Designing a nanobody against a group II intron maturase-specific domain

The target is a group II intron maturase-specific domain-containing protein from Cyclobacteriaceae, possibly just one domain of it.

Target sequence: MGGSFLQFDCKMSRKSKVRINGELRKLNFHNKSQRGIQDLATLLNPKIRGWVQYYGKISRRSLKPVFYYLHHRLIRWILNKYKSFKGSKVKAVKWLRQVTVSYPNLFYHWELGYKLV

Starting nanobody, numbered sequentially along the chain: QVQLVESGGGSVQAGGSLRLSCAASGYTYSNIVFAWFRQAPGKGDERVAVILTGVGSTNYADSVKGRFTISQDNAKNTVYLQMNSLKPEDTALYYCASIERLKPGFDYDNWGQGTQVTVSS

In silico complex, binder last:
């Protein structure tokens, strides 16, 4: 396993990425329209716990792309939900950061260090 | 219709303890923000503790960390503020507030009328 491509701590398999993104798409289509971020956290946290338990045994860094995509989807949801941001991703990211600081275990993975900031 | 009613205020000597209660009714969500605020004479409002029910997330003002504990009793629809090691500077009108859904601005939807806490030296 000599030092070439065999440091696996920053990547998941492509198959696992596709599966997780599919689960995120299904959740977004079914649950986002009338809910607040706390309700979204309630729906997502069981999935997040499962991903951490199943994929996190490989390495803590193997989940970074998943939570990057999750946070990207959260920002899009925020912009659709709260028109007062006027489409500004900067304002939406700032708000989500404030939520993370104020409620550091709202989403399960935030307490584990996978925060937006 | 959401209503919040505080109780448990009173007078206590420095170093003592009090437990405030906020009885809540009319909520339709299981994952609500509750907060305790205080207003001391001549000062603005301070949020001293917050809880997000359901997941149990809590946060505290630096001035009360380690001394105050916010908690919830789901069976009684009541939020508590346990205040230990009280100081004269904790003297204030304490009131609870709620947000059913977090939104930009963090505006609270409902407010109680408050309960007075007086800490004598």
């Amino acid at each position: 396993m000599g030092g070439s491509f065999l440091q696996f701590d920053c990547k998941m398999s492509r198959k696992s990425k596709v599966r997780i993104n599919g689960e995120l798409r299904k959740l977004n289509f079914h649950n986002k329209s009338q809910r607040g971020i706390q309700d979204l956290a309630t729906l997502l946290n069981p999935k997040i716990r499962g991903w951490v338990q199943y994929y996190g045994k490989i390495s803590r860094r193997s989940l970074k792309p998943v939570f990057y995509y999750l946070h990207h989807r959260l920002i899009r949801w925020i912009l659709n939900k709260y028109k007062s941001f006027k489409g500004s991703k900067v304002k939406a990211v700032k708000w989500l950061r404030q939520v993370t600081v104020s409620y550091p275990n709202l989403f399960y993975h935030w307490e584990l260090g996978y925060k937006l900031v | 219709q959401v209503q919040l009613v505080e109780s448990g205020g009173g007078s206590v000597q420095a170093g003592g303890s009090l437990r405030l209660s906020c009885a809540a009714s009319g909520y339709t969500y299981s994952n609500i923000v509750f907060a305790w605020f205080r207003q001391a004479p001549g000062k603005g409002d301070e949020r001293v503790a917050v809880i997000l029910t359901g997941v149990g997330s809590t946060n505290y003002a630096d001035s009360v960390k380690g001394r105050f504990t916010i908690s919830q009793d789901n069976a009684k629809n009541t939020v508590y503020l346990q205040m230990n090691s009280l100081k004269p500077e904790d003297t204030a009108l304490y009131y609870c507030a709620s947000i059913e859904r977090l939104k930009p601005g963090f505006d609270y939807d409902n407010w109680g009328q408050g309960t007075q806490v007086t800490v004598s030296s």

All structures and outcomes here are computed predictions of the binding interface, not measurements.

Q: The starting nanobody is the first template, the design each round is compared with until a better one replaces it. What happens with Asn31→Thr in CDR1 plus Arg101→Tyr and Pro104→Ser in CDR3?

A: Predicted binding is reduced, and the variant cannot be placed reliably. In the template, Asn31 hydrogen-bonds to target Gln38 and Thr42, Arg101 skims the target from Gln34 to Asp39, and Pro104 rests against target Tyr82, Phe85 and Trp95. Any of the three substitutions could be responsible.

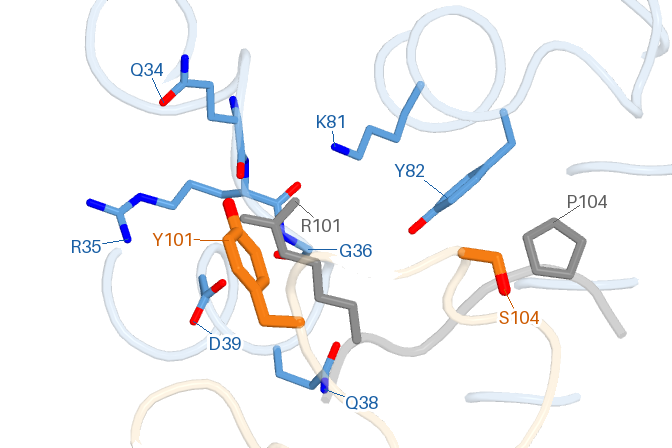
Arg101→Tyr and Pro104→Ser laid onto the template's pose near target Gln38 and Tyr82, with old side chains gray, new ones orange and target residues blue. These views use one predicted model apiece and draw its polar contacts as dashes; some don't hold up in repeat predictions, and the text doesn't count them.

Q: What does Pro104→Asn do alone?

A: It is disfavored by the calculation, with no dependable binding arrangement. Proline's nonpolar ring probably suits the target's aromatic patch better than a polar amide does, and it may also hold CDR3 in shape.

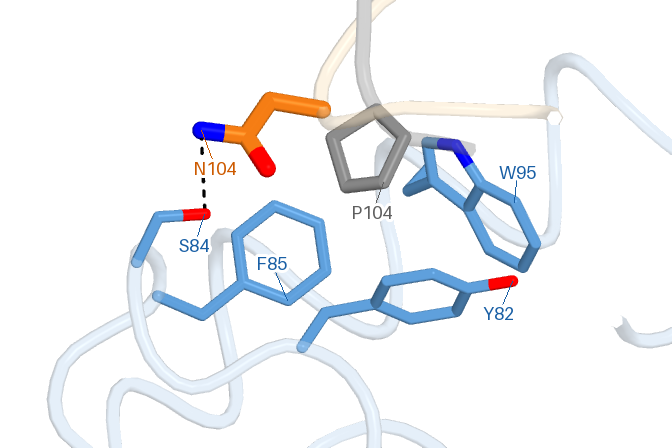
Pro104→Asn with target Tyr82, Phe85 and Trp95.

Q: How do Asn59→Ser in CDR2 and Leu102→Thr in CDR3 fare?

A: Predicted affinity decreases, and the placement becomes uncertain. Asn59 hydrogen-bonds to the backbone of target Ser102. Leu102 lies against target Ile37, Gln38 and Tyr103, with backbone bonds to Gln38 and Tyr82. A smaller, more polar threonine may fill that space poorly, though neither substitution is isolated.

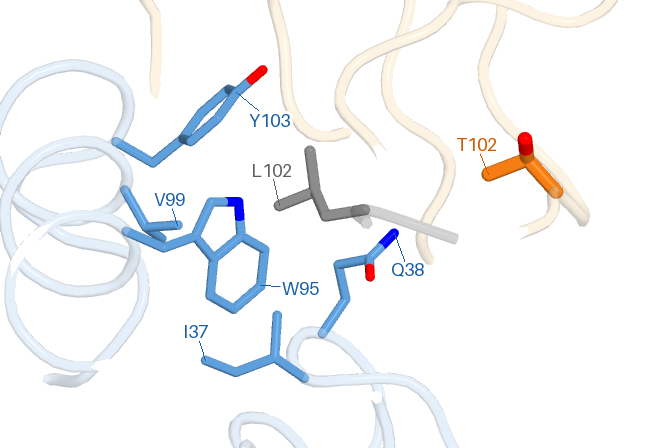
Leu102→Thr laid onto the template's pose near target Ile37, Gln38 and Tyr103.

Q: What about Asn59→Lys?

A: Predicted binding is essentially unchanged, so the template stays. The longer lysine bonds to the backbone of target Val101 instead of Ser102, which it now leans on, and binder Phe106 picks up target Tyr103. This looks like an even trade.

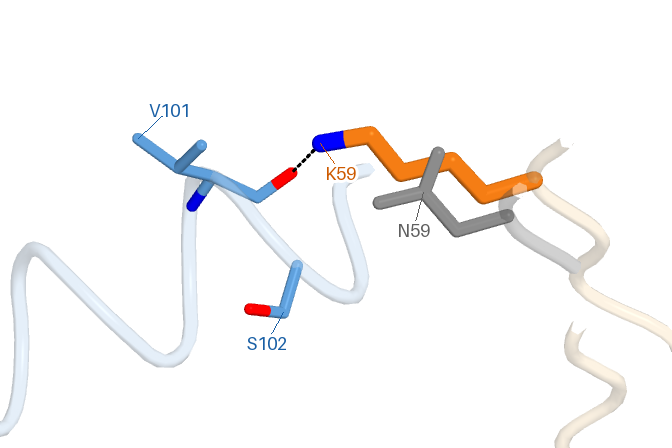
Asn59→Lys with target Val101 and Ser102.

Q: What follows from Thr58→Ala in CDR2 with Phe106→Met in CDR3?

A: Predicted binding is improved, and this becomes the template. Thr58 had no steady contact, while alanine just grazes target Asn105. Phe106 touched target Gln98 and Val99, but the more flexible methionine keeps only Gln98, and binder Leu52 loses target Gln38. The contacts do not explain the gain, and neither substitution can claim it alone.

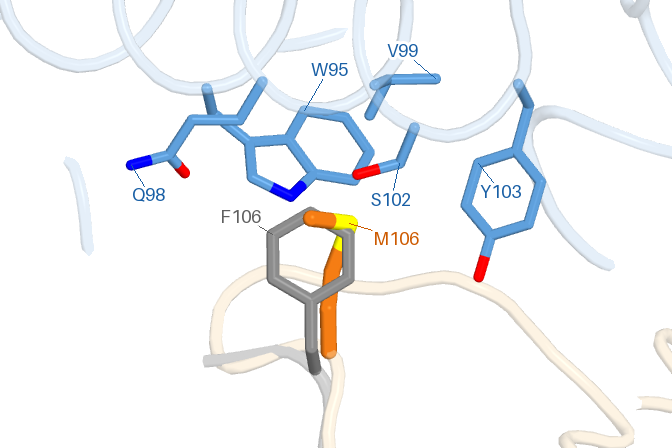
Phe106→Met with target Trp95, Gln98 and Val99.

Q: Suppose Tyr29→Ser in CDR1 accompanies the reversal Met106→Phe?

A: The calculation disfavors the pair. Phenylalanine reaches target Trp95, Val99 and Tyr103 as well as Gln98, and Ser29 brushes target Asp39 where tyrosine had no steady partner. More contact does not guarantee a better prediction, though the cost could lie at either position.

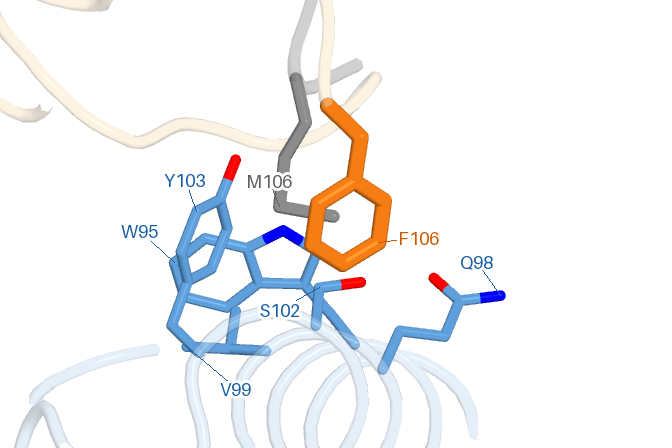
Met106→Phe with target Trp95, Gln98, Val99 and Tyr103.

Q: How does Asn59→Thr affect this template?

A: Predicted affinity stays about level, and the substitution is not kept. Asn59 now sits against target Pro104. Threonine holds that contact and adds target Asn105, without evident benefit.

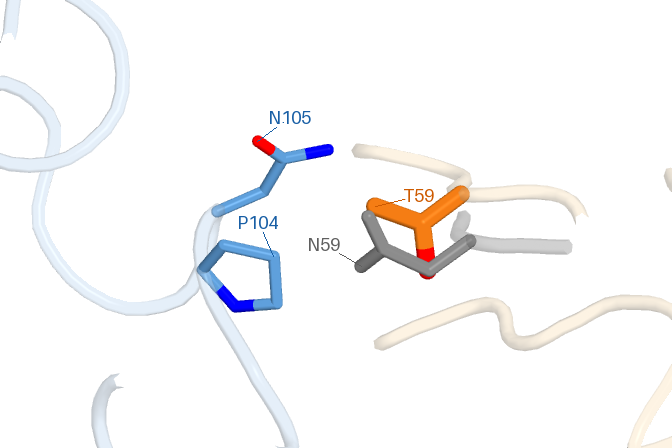
Asn59→Thr with target Pro104 and Asn105.

Q: What comes of Tyr29→Trp, Arg101→Ile and Leu102→Arg together?

A: Predicted affinity decreases sharply, leaving no credible placement. Tyr29 has no steady contact and Arg101 only skims the target, so the likeliest suspect is the charged arginine put where Leu102 meets target Ile37 and Tyr103.

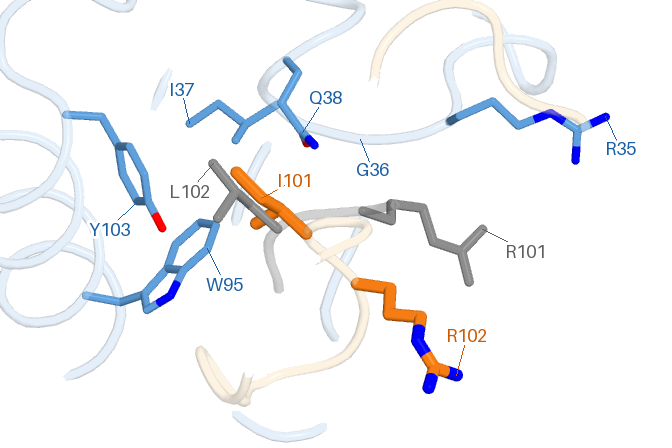
Arg101→Ile and Leu102→Arg laid onto the template's pose near target Arg35, Ile37 and Tyr103.

Q: And Leu102→Asn by itself?

A: Predicted binding is greatly reduced, again without a reliable arrangement. Asparagine is close to leucine in size but polar, which suggests that the surface around target Ile37 and Tyr103 needs a nonpolar partner.

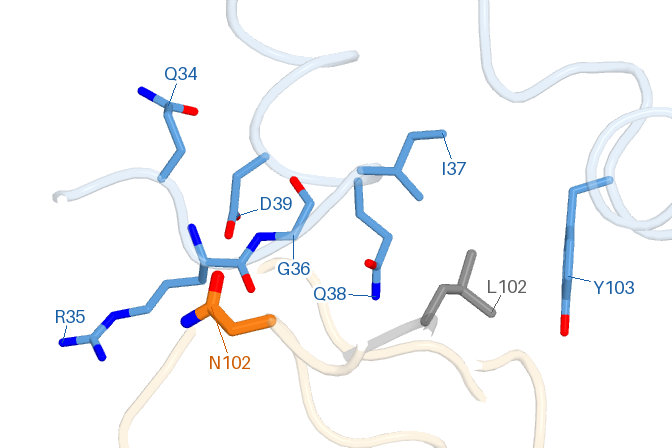
Leu102→Asn laid onto the template's pose near target Ile37, Gln38 and Tyr103.

Q: What is the effect of Asn31→Glu, Ser57→Pro in CDR2 and Tyr108→Thr in CDR3?

A: The set is strongly disfavored by the calculation, which cannot settle on a placement. Asn31 in this template also bonds to target Asp39, which could repel glutamate. Ser57 touches target Asn105, and proline could distort its backbone. Tyr108 only grazes target Tyr103. These effects cannot be separated.

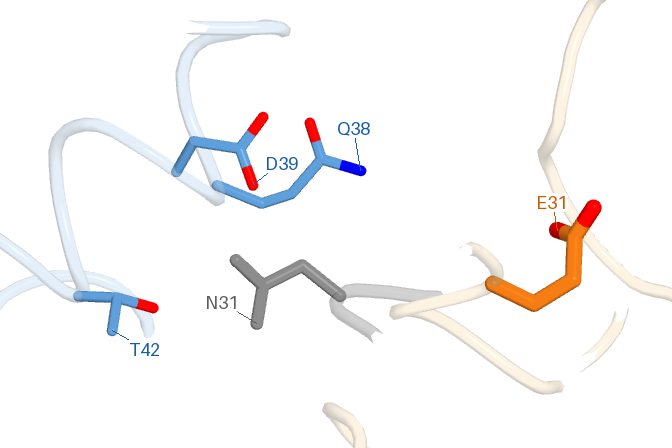
Asn31→Glu laid onto the template's pose near target Gln38, Asp39 and Thr42.

Q: How about Asn31→Asp and Arg101→Tyr, with Gly54→Ser in CDR2?

A: Predicted affinity falls steeply, and the complex is too uncertain to interpret. Aspartate keeps asparagine's shape but would bring negative charge toward target Asp39. Serine might also crowd the spot where Gly54 brushes target Thr42, and Tyr101 may contribute too.

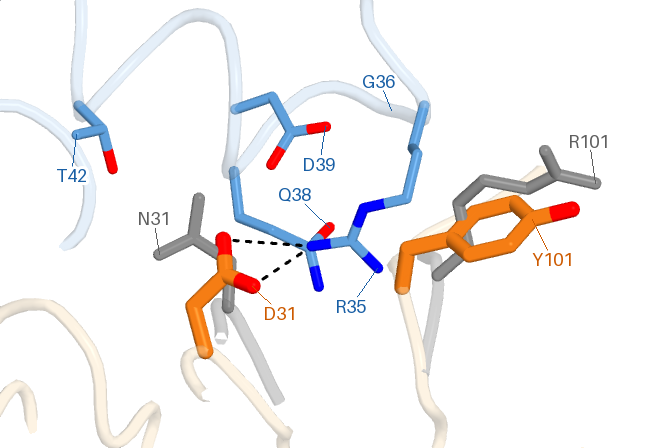
Arg101→Tyr and Asn31→Asp with target Arg35, Gln38, Asp39 and Thr42.

Q: What does Asn31→Phe do on its own?

A: Predicted binding is reduced. Phenylalanine keeps the backbone bond and contact with target Gln38, and binder Met106 gains target Val99, but the hydrogen bonds to target Asp39 and Thr42 disappear. Asparagine's neutral, polar amide seems well matched to this site.

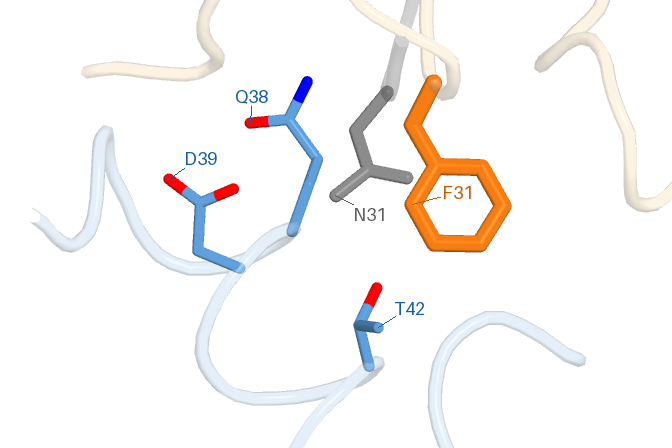
Asn31→Phe with target Gln38, Asp39 and Thr42.

Q: What happens when Val50→Leu and Gly54→Asn in CDR2 join Leu102→Met?

A: The calculation heavily disfavors them and finds no trustworthy arrangement. Val50 and Leu102 both touch target Tyr103, and Gly54 lies near target Thr42. Larger residues at 50 and 54 may crowd the interface. Methionine is still nonpolar, so if it shares the blame, shape matters at 102 too.

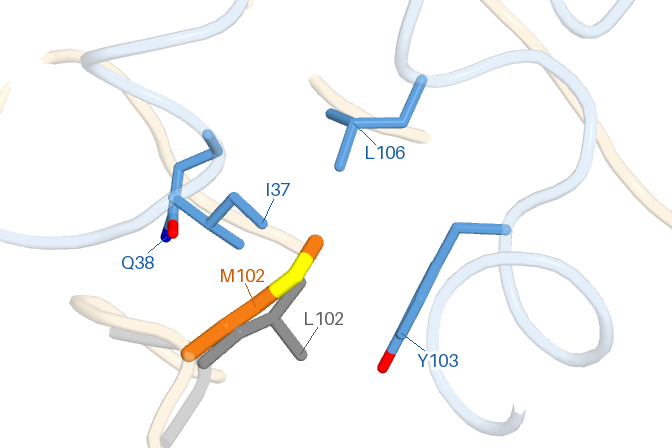
Leu102→Met with target Ile37, Gln38, Tyr103 and Leu106.

Q: What results from Ile32→Thr in CDR1 with Ile99→Met and Arg101→Asp in CDR3?

A: Predicted affinity increases, and all three enter the template. Where arginine only skimmed the target, Asp101 lies against target Gln38 and hydrogen-bonds to it, despite the like charge of nearby target Asp39. Thr32 newly grazes Gln38, while Met99 brushes only target Tyr103, losing isoleucine's faint contact with Gln38.

The backbone bonds to Gln38 also shift, from binder Glu100 and Leu102 to Gly54 and Val55, and binder Val33 leaves target Tyr103. This reorganized grip may explain the gain, but no single substitution is isolated.

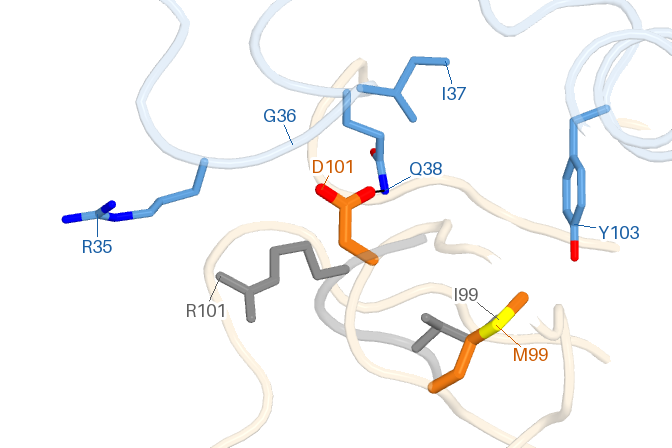
Arg101→Asp and Ile99→Met with target Arg35, Gln38 and Tyr103.

Q: What does Asn59→Thr do in this setting?

A: Predicted binding is improved, and it is carried forward. As before, threonine adds target Asn105 to the contact with target Pro104. This time binder Ser30 also bonds to target Arg35, and binder Leu52 gains target Gln38 and Asn105. Meanwhile binder Val55 loses target Ala41 and Leu106, and Asp101 sits less snugly on Gln38. Since the same substitution was neutral earlier, its value apparently depends on how the surrounding loops sit.

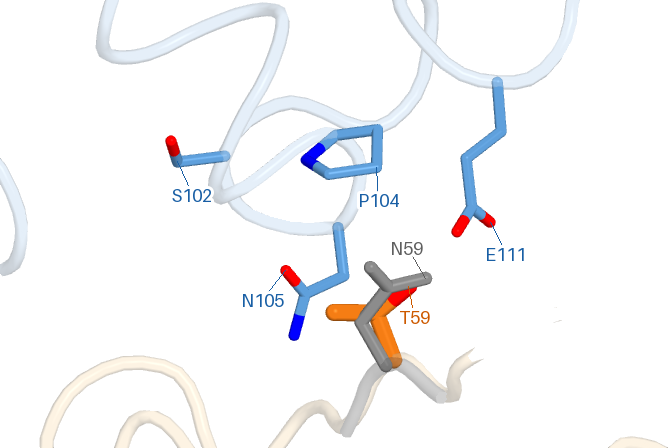
Asn59→Thr with target Pro104 and Asn105.

Q: How do Val55→Leu in CDR2 and Gly105→Val in CDR3 compare?

A: Predicted affinity decreases. Leucine keeps the backbone bond to target Gln38, but its side chain moves from Gln38 to target Ala41, Thr42 and Leu106. The new Ser30 and Leu52 contacts vanish, though others form. Binder position 105 has no steady contact either way, but replacing its glycine could strain the loop.

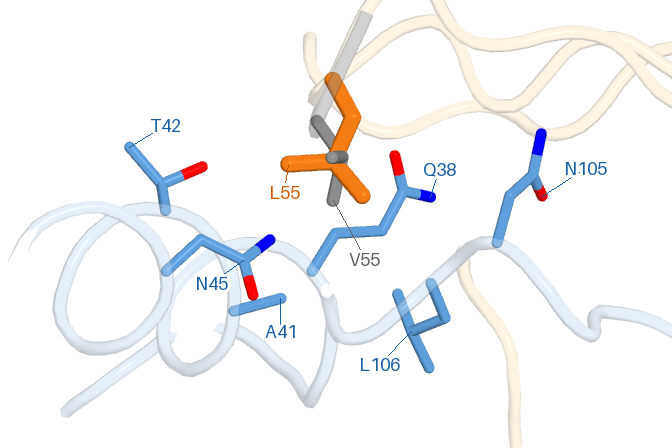
Val55→Leu with target Gln38, Ala41, Thr42 and Leu106.

Q: What about Ser57→Tyr?

A: Predicted binding is greatly reduced. Ser57 hydrogen-bonds to both the backbone and side chain of target Asn105. Tyrosine touches target Asn105 and Leu106 but makes none of those bonds, and binder Ser30 and Gly54 lose their bonds to target Arg35 and Thr42. The ring is probably too bulky for such close polar pairing.

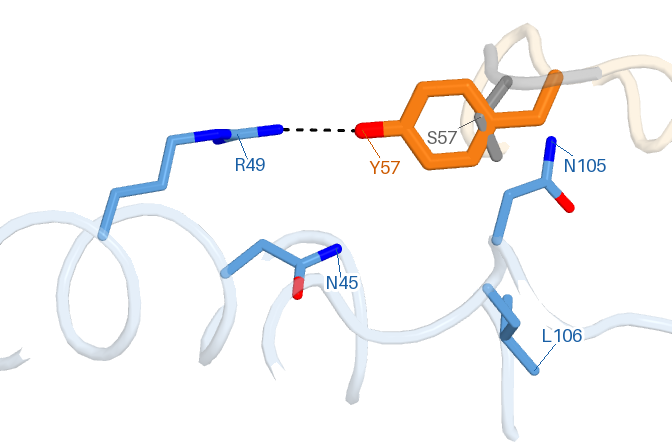
Ser57→Tyr with target Asn105 and Leu106.

The best design overall carries Ile32→Thr, Thr58→Ala, Asn59→Thr, Ile99→Met, Arg101→Asp and Phe106→Met. Its predicted binding is far better than the starting nanobody's, and its modelled interface is moderately confident.

Final sequence: QVQLVESGGGSVQAGGSLRLSCAASGYTYSNTVFAWFRQAPGKGDERVAVILTGVGSATYADSVKGRFTISQDNAKNTVYLQMNSLKPEDTALYYCASMEDLKPGMDYDNWGQGTQVTVSS

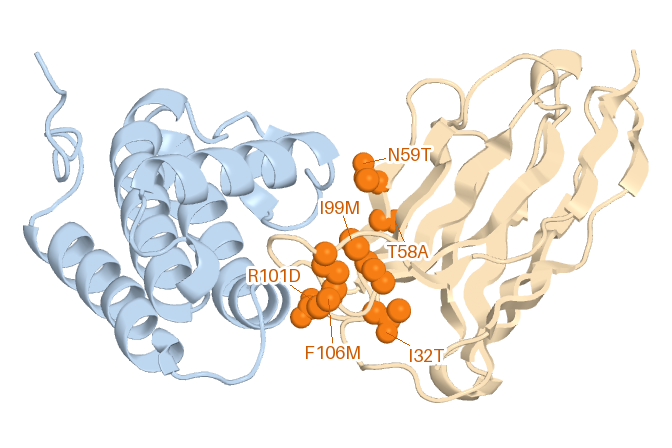
The whole final complex, with the target pale blue, the binder pale orange and side chains that differ from the start as orange spheres.

The predictions favor a binder that surrounds target Gln38 with hydrogen bonds, here from Asp101 and the backbones of Asn31, Gly54 and Val55, with Asn31's neutral amide reaching target Asp39. They favor nonpolar partners elsewhere: Leu102 against target Ile37, Tyr103 and Leu106, Val50 and Leu52 against Tyr103, and Pro104 against target Tyr82, Phe85 and Trp95. At target Asn105 they favor a small, hydrogen-bonding Ser57, supported by Thr59 once the other substitutions are in place.

The clearest things to avoid are a polar amide at binder position 102 or 104 and an aromatic ring at 31 or 57. Negative charge at 31 and larger residues at 50, 54 or 55 also appear disfavored, though these were tried only in combination.